The target was a viral tail protein.

Target sequence: MSYLNIEKALTKAARSAIGKFPISYVSDEIANTDEIEGFWFKLSNLRAQSNVATMGSKGEDNHPGVFQIDINYPKNLGEGPLLQKADELVKLFPAGASFTSGGQAVKLTGTSVSPTRTVNGFLRVSVSLNYYSRSQRR

Starting minibinder: SIEAVVDRILAAAAAIDDDDNDFFPFEDENGRIEIYKFDEDGKFHVYISSLKGLSAAEIEVPEDDLDGLRAAAREALEEIRANQ

Structure prediction before any mutation:
């Protein structure tokens, strides 16, 4: 079981889907977001409490969570491109998709899109990836 | 200078091991350069993100091609600078 590998699998998948646009990480935030003139993204991993998936000393534990991708777009450029970008991300992260890092698999159970909201000079929409990962109890 | 930053990027990339998929060499007034080493393809992936010009690049370099990594880092920094 590796929370680091869960983080890596999700971050790698998100970076690949986002491509060359700037990403603000919780551990390494973009310093001057008000200077950005286009799309930028923020990633947040909202881990849920682990639970028992199968019983016994050789059973498995379940590690669910929500991986949130915030799409930010200048509010003076309108909501249309923002929602189009959200549609693109949703297509890349269907339920049942699986991502692996270091032998740790992460599986998606669903994807949702938040209402549009204003954050400073940006419109923001969040694409949330509901995920779980299983590990064997030792 | 660009070359001093390239040297820092190469030194930082040498510290990445097979367990690291995230790496953020630095951010400056021109933008953000990130180098990742992805387990499944054995390559460095260089992302540049011009914060002002909306331009960016994605460059893939085999992990054993240090000359190519140096060139990709230089190109990324030059592109950021050109889009100010």
């Amino acid at each position: 079981m590796s929370y680091l590998n869960i983080e890596k699998a999700l971050t790698k998948a998100a970076r690949s889907a986002i491509g060359k646009f700037p990403i603000s990480y919780v551990s390494d935030e973009i310093a001057n977001t008000d200077e950005i003139e286009g799309f930028w993204f923020k990633l947040s991993n909202l881990r849920a409490q682990s639970n028992v998936a199968t019983m016994g000393s050789k059973g498995e534990d379940n590690h669910p969570g929500v991986f949130q991708i915030d799409i930010n777009y200048p509010k003076n450029l309108g909501e249309g491109p923002l929602l189009q970008k959200a549609d693109e991300l949703v297509k890349l992260f269907p339920a049942g998709a699986s991502f692996t890092s270091g032998g740790q698999a992460v599986k998606l159970t669903g994807t949702s899109v938040s209402p549009t909201r204003t954050v400073n000079g940006f419109l923001r929409v969040s694409v949330s990836l509901n995920y779980y990962s299983r590990s064997q109890r030792r | 200078s660009i070359e001093a930053v390239v040297d820092r990027i190469l030194a930082a990339a040498a510290a990445i091991d097979d367990d690291d998929n995230d790496f953020f060499p630095f951010e400056d007034e021109n933008g953000r350069i990130e180098i990742y080493k992805f387990d499944e393809d054995g390559k460095f992936h260089v992302y540049i993100s011009s914060l002002k010009g909306l331009s960016a690049a994605e460059i893939e370099v085999p992990e054993d091609d240090l000359d190519g990594l140096r060139a990709a880092a230089r190109e990324a920094l030059e592109e950021i600078r050109a889009n100010q």

All structures and binding effects here are model predictions, so experiments might show something different.

## Design 1: position 32

After R to D at binder position 32, the predicted interface was plausibly less stable. The arginine had formed a salt bridge with target D28, hydrogen-bonded to the backbone of I23 and D28, and rested against I30. The variant could not be placed reliably, probably because aspartate cannot donate those bonds and would repel D28.

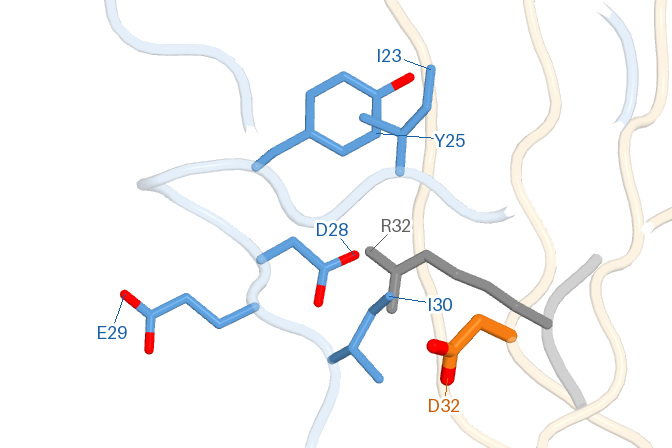
R to D at position 32 near target I23, D28 and I30, with the old side chain gray, the new one orange and target residues blue. These views use one predicted model apiece and draw its polar contacts as dashes; the text counts only contacts that most of the models share.

## Design 2: position 40

I'd call E to M at position 40 a predicted loser against the starting design. The glutamate had paired with target K12, and no dependable binding mode emerged with methionine. Losing that charge pair was the likely cost.

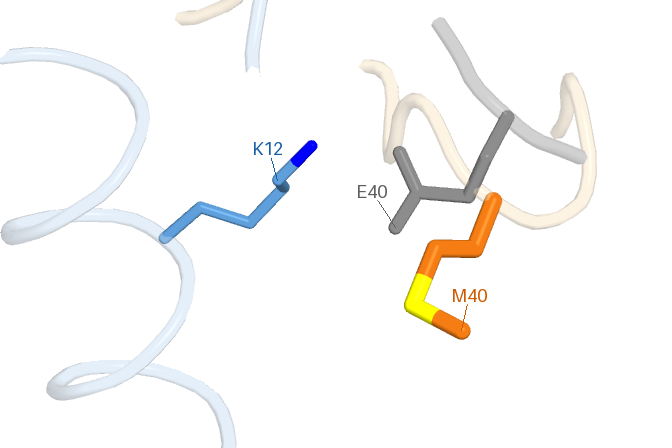
E to M at position 40, beside target K12.

## Design 3: position 34

E to I at position 34 was expected to lower affinity. Binder E34 had made a salt bridge with target R15 while lying against Y25 and hydrogen-bonding to it. Isoleucine can make neither polar interaction, which may explain why the binder's placement became uncertain.

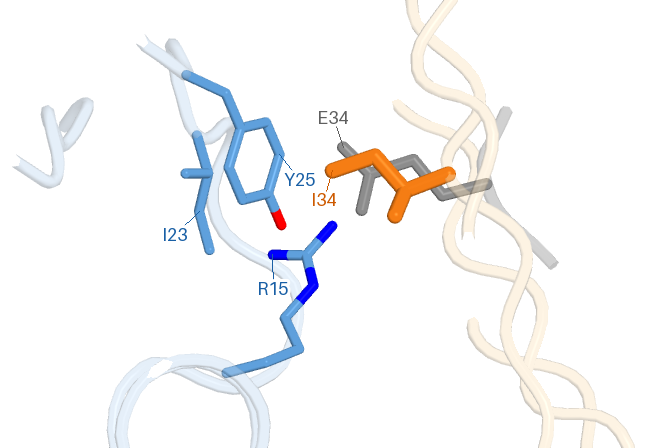
E to I at position 34, with target R15, I23 and Y25.

## Design 4: positions 34 and 39

E to A at position 34 with D to S at position 39 was predicted to render the binder less potent. No convincing complex emerged. Binder D39 had only grazed target G102, so I suspected the loss of E34, though the substitutions were not separated.

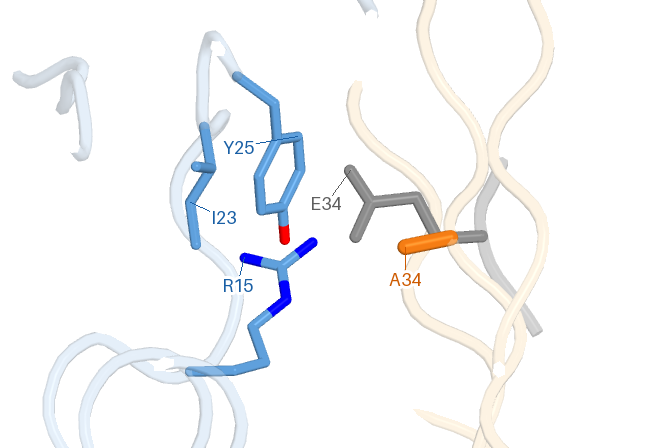
E to A at position 34, with target R15, I23 and Y25.

## Design 5: positions 24, 27 and 34

After F to W at position 24, E to Y at position 27 and E to S at position 34, the modelled interface was plausibly less stable. Binder F24 had leaned on target Y25 and D28, while E27 had skimmed the target loop from E29 to A31. Added bulk or the missing E34 bonds could have mattered, but there was no trustworthy structure to tell.

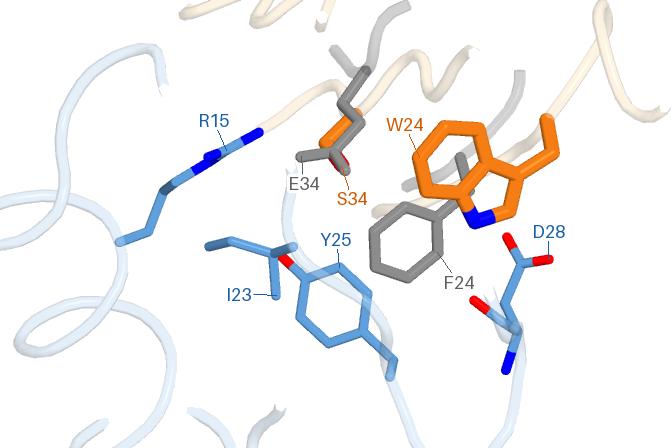
E to S at position 34 and F to W at position 24, near target R15, Y25 and D28.

## Design 6: position 20

I'd call D to P at position 20 a big winner for predicted binding. This loop residue went from brushing target K8 to hydrogen-bonding with it through the binder backbone, and binder P25 settled against target D28. Proline restricts backbone motion, so it may have held the loop in a useful shape. This became the best design so far.

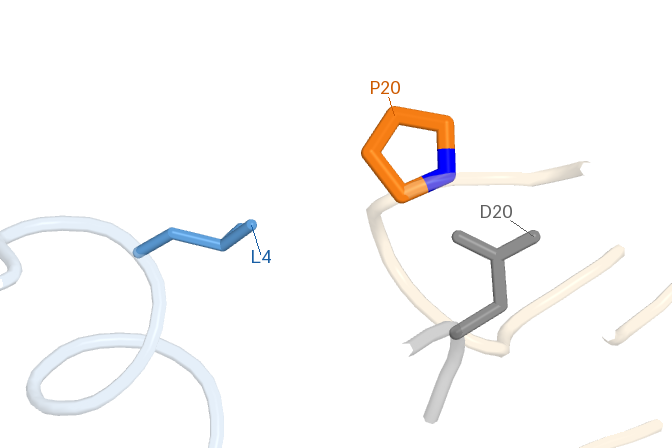
D to P at position 20, with target L4.

## Design 7: position 27

E to F at position 27 was expected to lower affinity sharply. In the best design so far, E27 hydrogen-bonded to the backbone of target A31. Phenylalanine has no polar group to replace that bond, a possible reason the variant found no clear docking position.

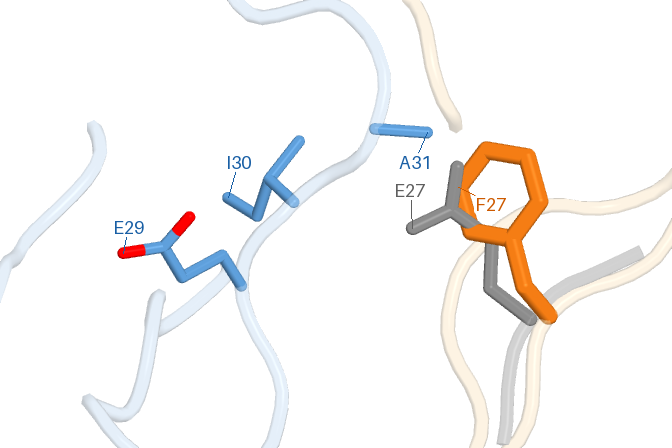
E to F at position 27, beside target E29, I30 and A31.

## Design 8: positions 21, 27 and 39

N to D at position 21, E to Y at position 27 and D to R at position 39 were together predicted to make binding less potent. The binder shifted, with residue 21 leaving target L4 and K8 for S101, and residue 27 trading its bond to target A31 for one to D28. Binder D39 had paired with target K12, whereas arginine found no lasting partner. New contacts with target K12 and Y25 apparently did not repay the losses.

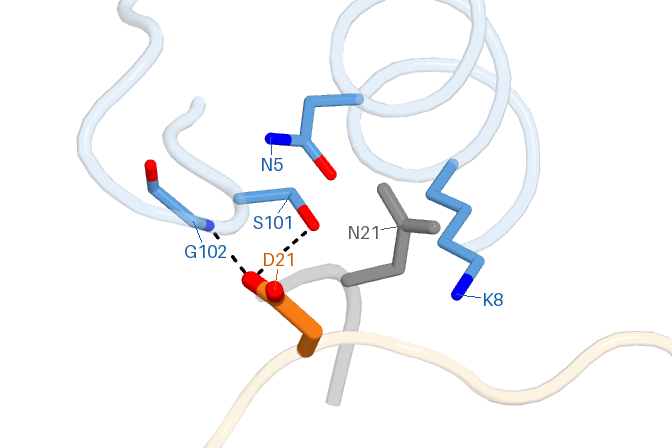
N to D at position 21, near target K8 and S101.

## Design 9: position 23

With F to I at position 23, the computed interface was plausibly less stable. Both side chains sat against target Y25, but binder L54 lost touch with target E37. A flat ring may suit Y25 better than a branched chain, although the local contacts did not explain the result.

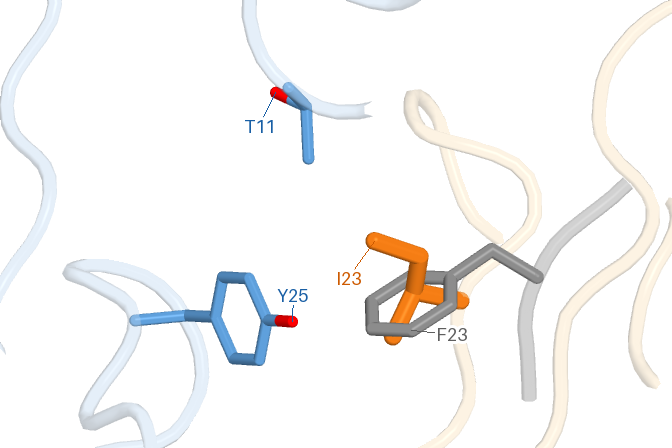
F to I at position 23, with target T11 and Y25.

## Design 10: positions 40 and 54

I'd call E to H at position 40 plus L to Y at position 54 a heavy loser for predicted binding. Binder E40 had no stable partner at this stage, and histidine only brushed target S16. Leucine had rested on target E37, while tyrosine scarcely reached P22. The binder also moved, losing its bond to target A31 and its R32 contact with target I30, so the damage seemed to spread beyond the substituted loops.

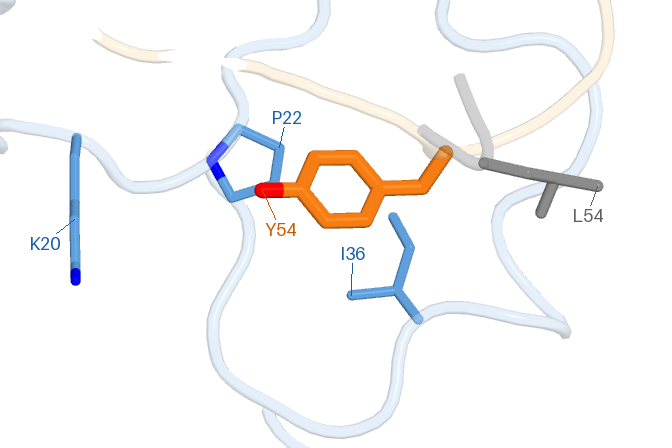
L to Y at position 54, near target K20, P22 and I36.

## Design 11: positions 40 and 54

E to D at position 40 with L to R at position 54 was expected to reduce affinity greatly. Arginine might have looked like a partner for target E37, but no reliable complex was found. Both designs that replaced L54 also changed position 40, so I could not assign the blame.

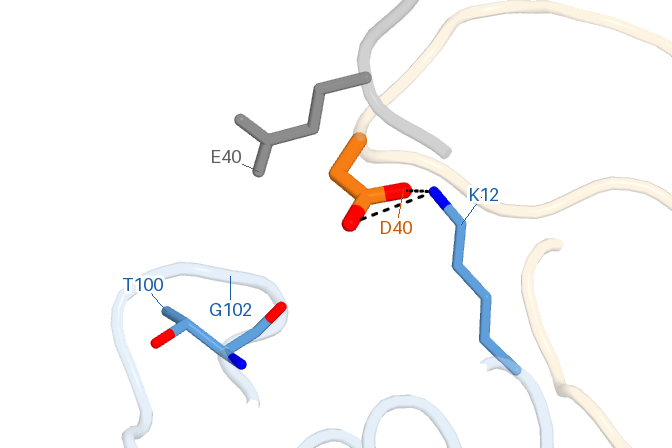
E to D at position 40, with target K12, T100 and G102.

## Design 12: positions 34 and 52

E to S at position 34 and K to S at position 52 were predicted to leave the binder far less potent. Binder K52 had held target E37 through a salt bridge and a bond between backbones. The serines removed the charges facing target R15 and E37 at once, plausibly why the binding mode became unclear.

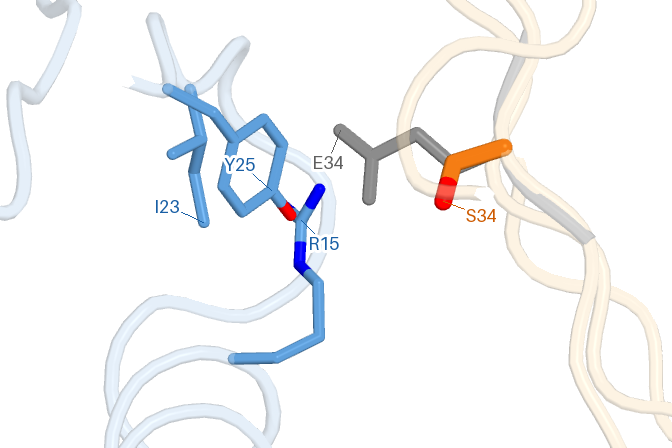
E to S at position 34, with target R15, I23 and Y25.

## Design 13: position 27

After E to N at position 27, the predicted interface was plausibly more stable. Asparagine hydrogen-bonded to the backbone of both target E29 and A31 and nestled against I30 and A31. Its neutral amide can donate as well as accept hydrogen bonds, which probably suited exposed backbone in an acidic loop. Binder P25 also reached target Y25, and binder E34 bonded to the backbone of target I23. The substitution was kept alongside P20.

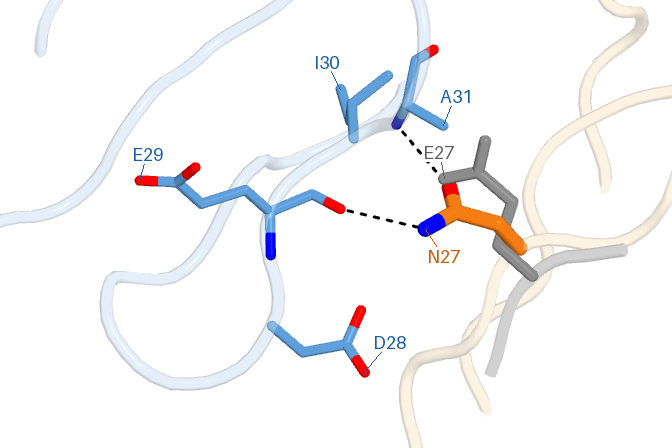
E to N at position 27, beside target D28, E29, I30 and A31.

## Design 14: positions 20, 27 and 34

I'd call P to D at position 20, N to E at position 27 and E to S at position 34 a major predicted loser. This undid both earlier gains and removed the side chain bridging target R15 and Y25. The binder could no longer be positioned with any certainty, and all three changes may have contributed.

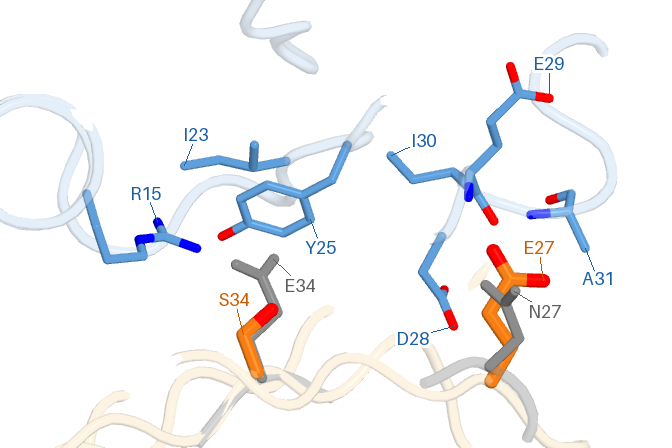
N to E at position 27 and E to S at position 34, near target R15, Y25, E29 and A31.

## Design 15: positions 23, 36 and 37

F to H at position 23, Y to F at position 36 and K to F at position 37 were expected to raise affinity. Histidine kept a ring against target Y25. Binder F36 touched target T11, K12 and Y25 as well as tyrosine's old partner, R15. Residue 37, previously unengaged, bonded to target K12 through its own backbone, and binder R32 gained a bond to the backbone of target E29. The broader packing may have helped, but no substitution was tested alone, and all three were carried forward.

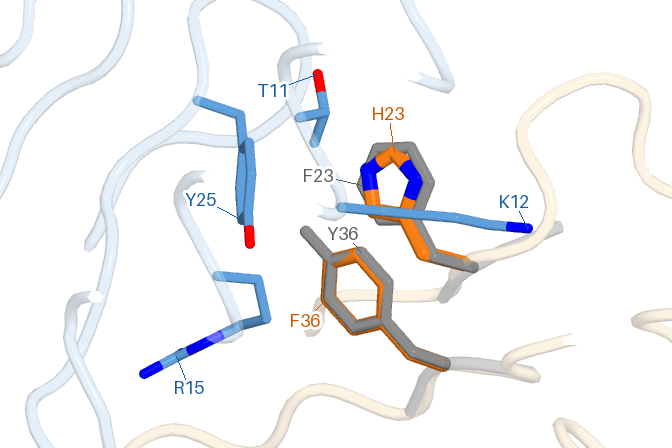
Y to F at position 36 and F to H at position 23, with target T11, K12, R15 and Y25.

## Design 16: positions 38 and 56

F to W at position 38 with A to G at position 56 was predicted to bind more potently than the best design so far. The larger ring lay against target K12, which phenylalanine had only skimmed, while glycine loosened the contact with target K20. Binder E40 regained its salt bridge with K12 as binder D22 lost its own, and binder S49 bonded to the backbone of target K20. These gains apparently outweighed lost backbone bonds from binder R32 and E34. Both substitutions were kept.

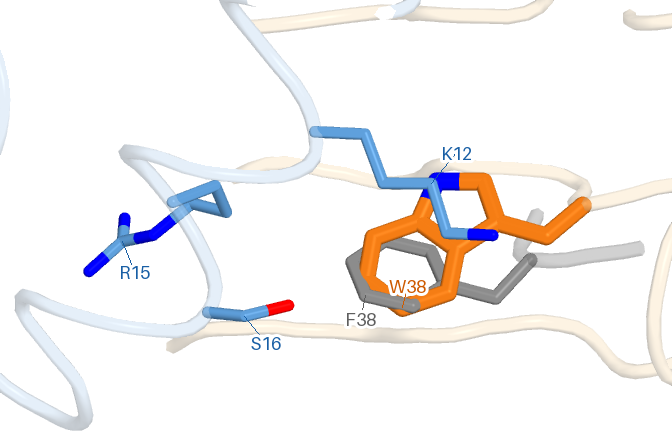
F to W at position 38, beside target K12, R15 and S16.

## What the predictions favored

Design 16 was the overall best, with predicted binding far better than the start and a confidently modelled interface. It carried P20, H23, N27, F36, F37, W38 and G56.

Final sequence: SIEAVVDRILAAAAAIDDDPNDHFPFNDENGRIEIFFWDEDGKFHVYISSLKGLSGAEIEVPEDDLDGLRAAAREALEEIRANQ

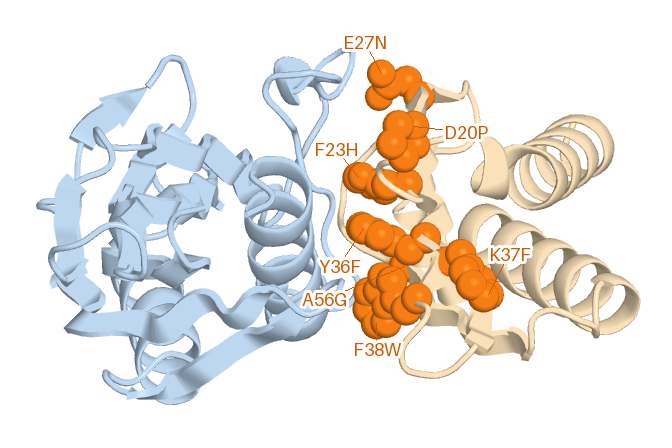
The whole final complex, with the target pale blue, the binder pale orange and side chains that differ from the start as orange spheres.

The predictions favored complementary charges on the binder's second strand: arginine at 32 for target D28 and nearby backbone, and glutamate at 34 for target R15 and Y25. Around these, they preferred proline at 20 near target K8, a small amide at 27 for the target's E29 to A31 loop, and a ring at 23 against target Y25. Glutamate at 40 suited target K12, though that pairing came and went.

Evidence from combined substitutions also supported phenylalanine at 36 and tryptophan at 38 along the target helix bearing K12, and lysine at 52 and leucine at 54 beside target E37. The predictions argued against reversing the charge at 32, removing the carboxylate at 34, putting isoleucine at 23 or placing a bulky aromatic at 27.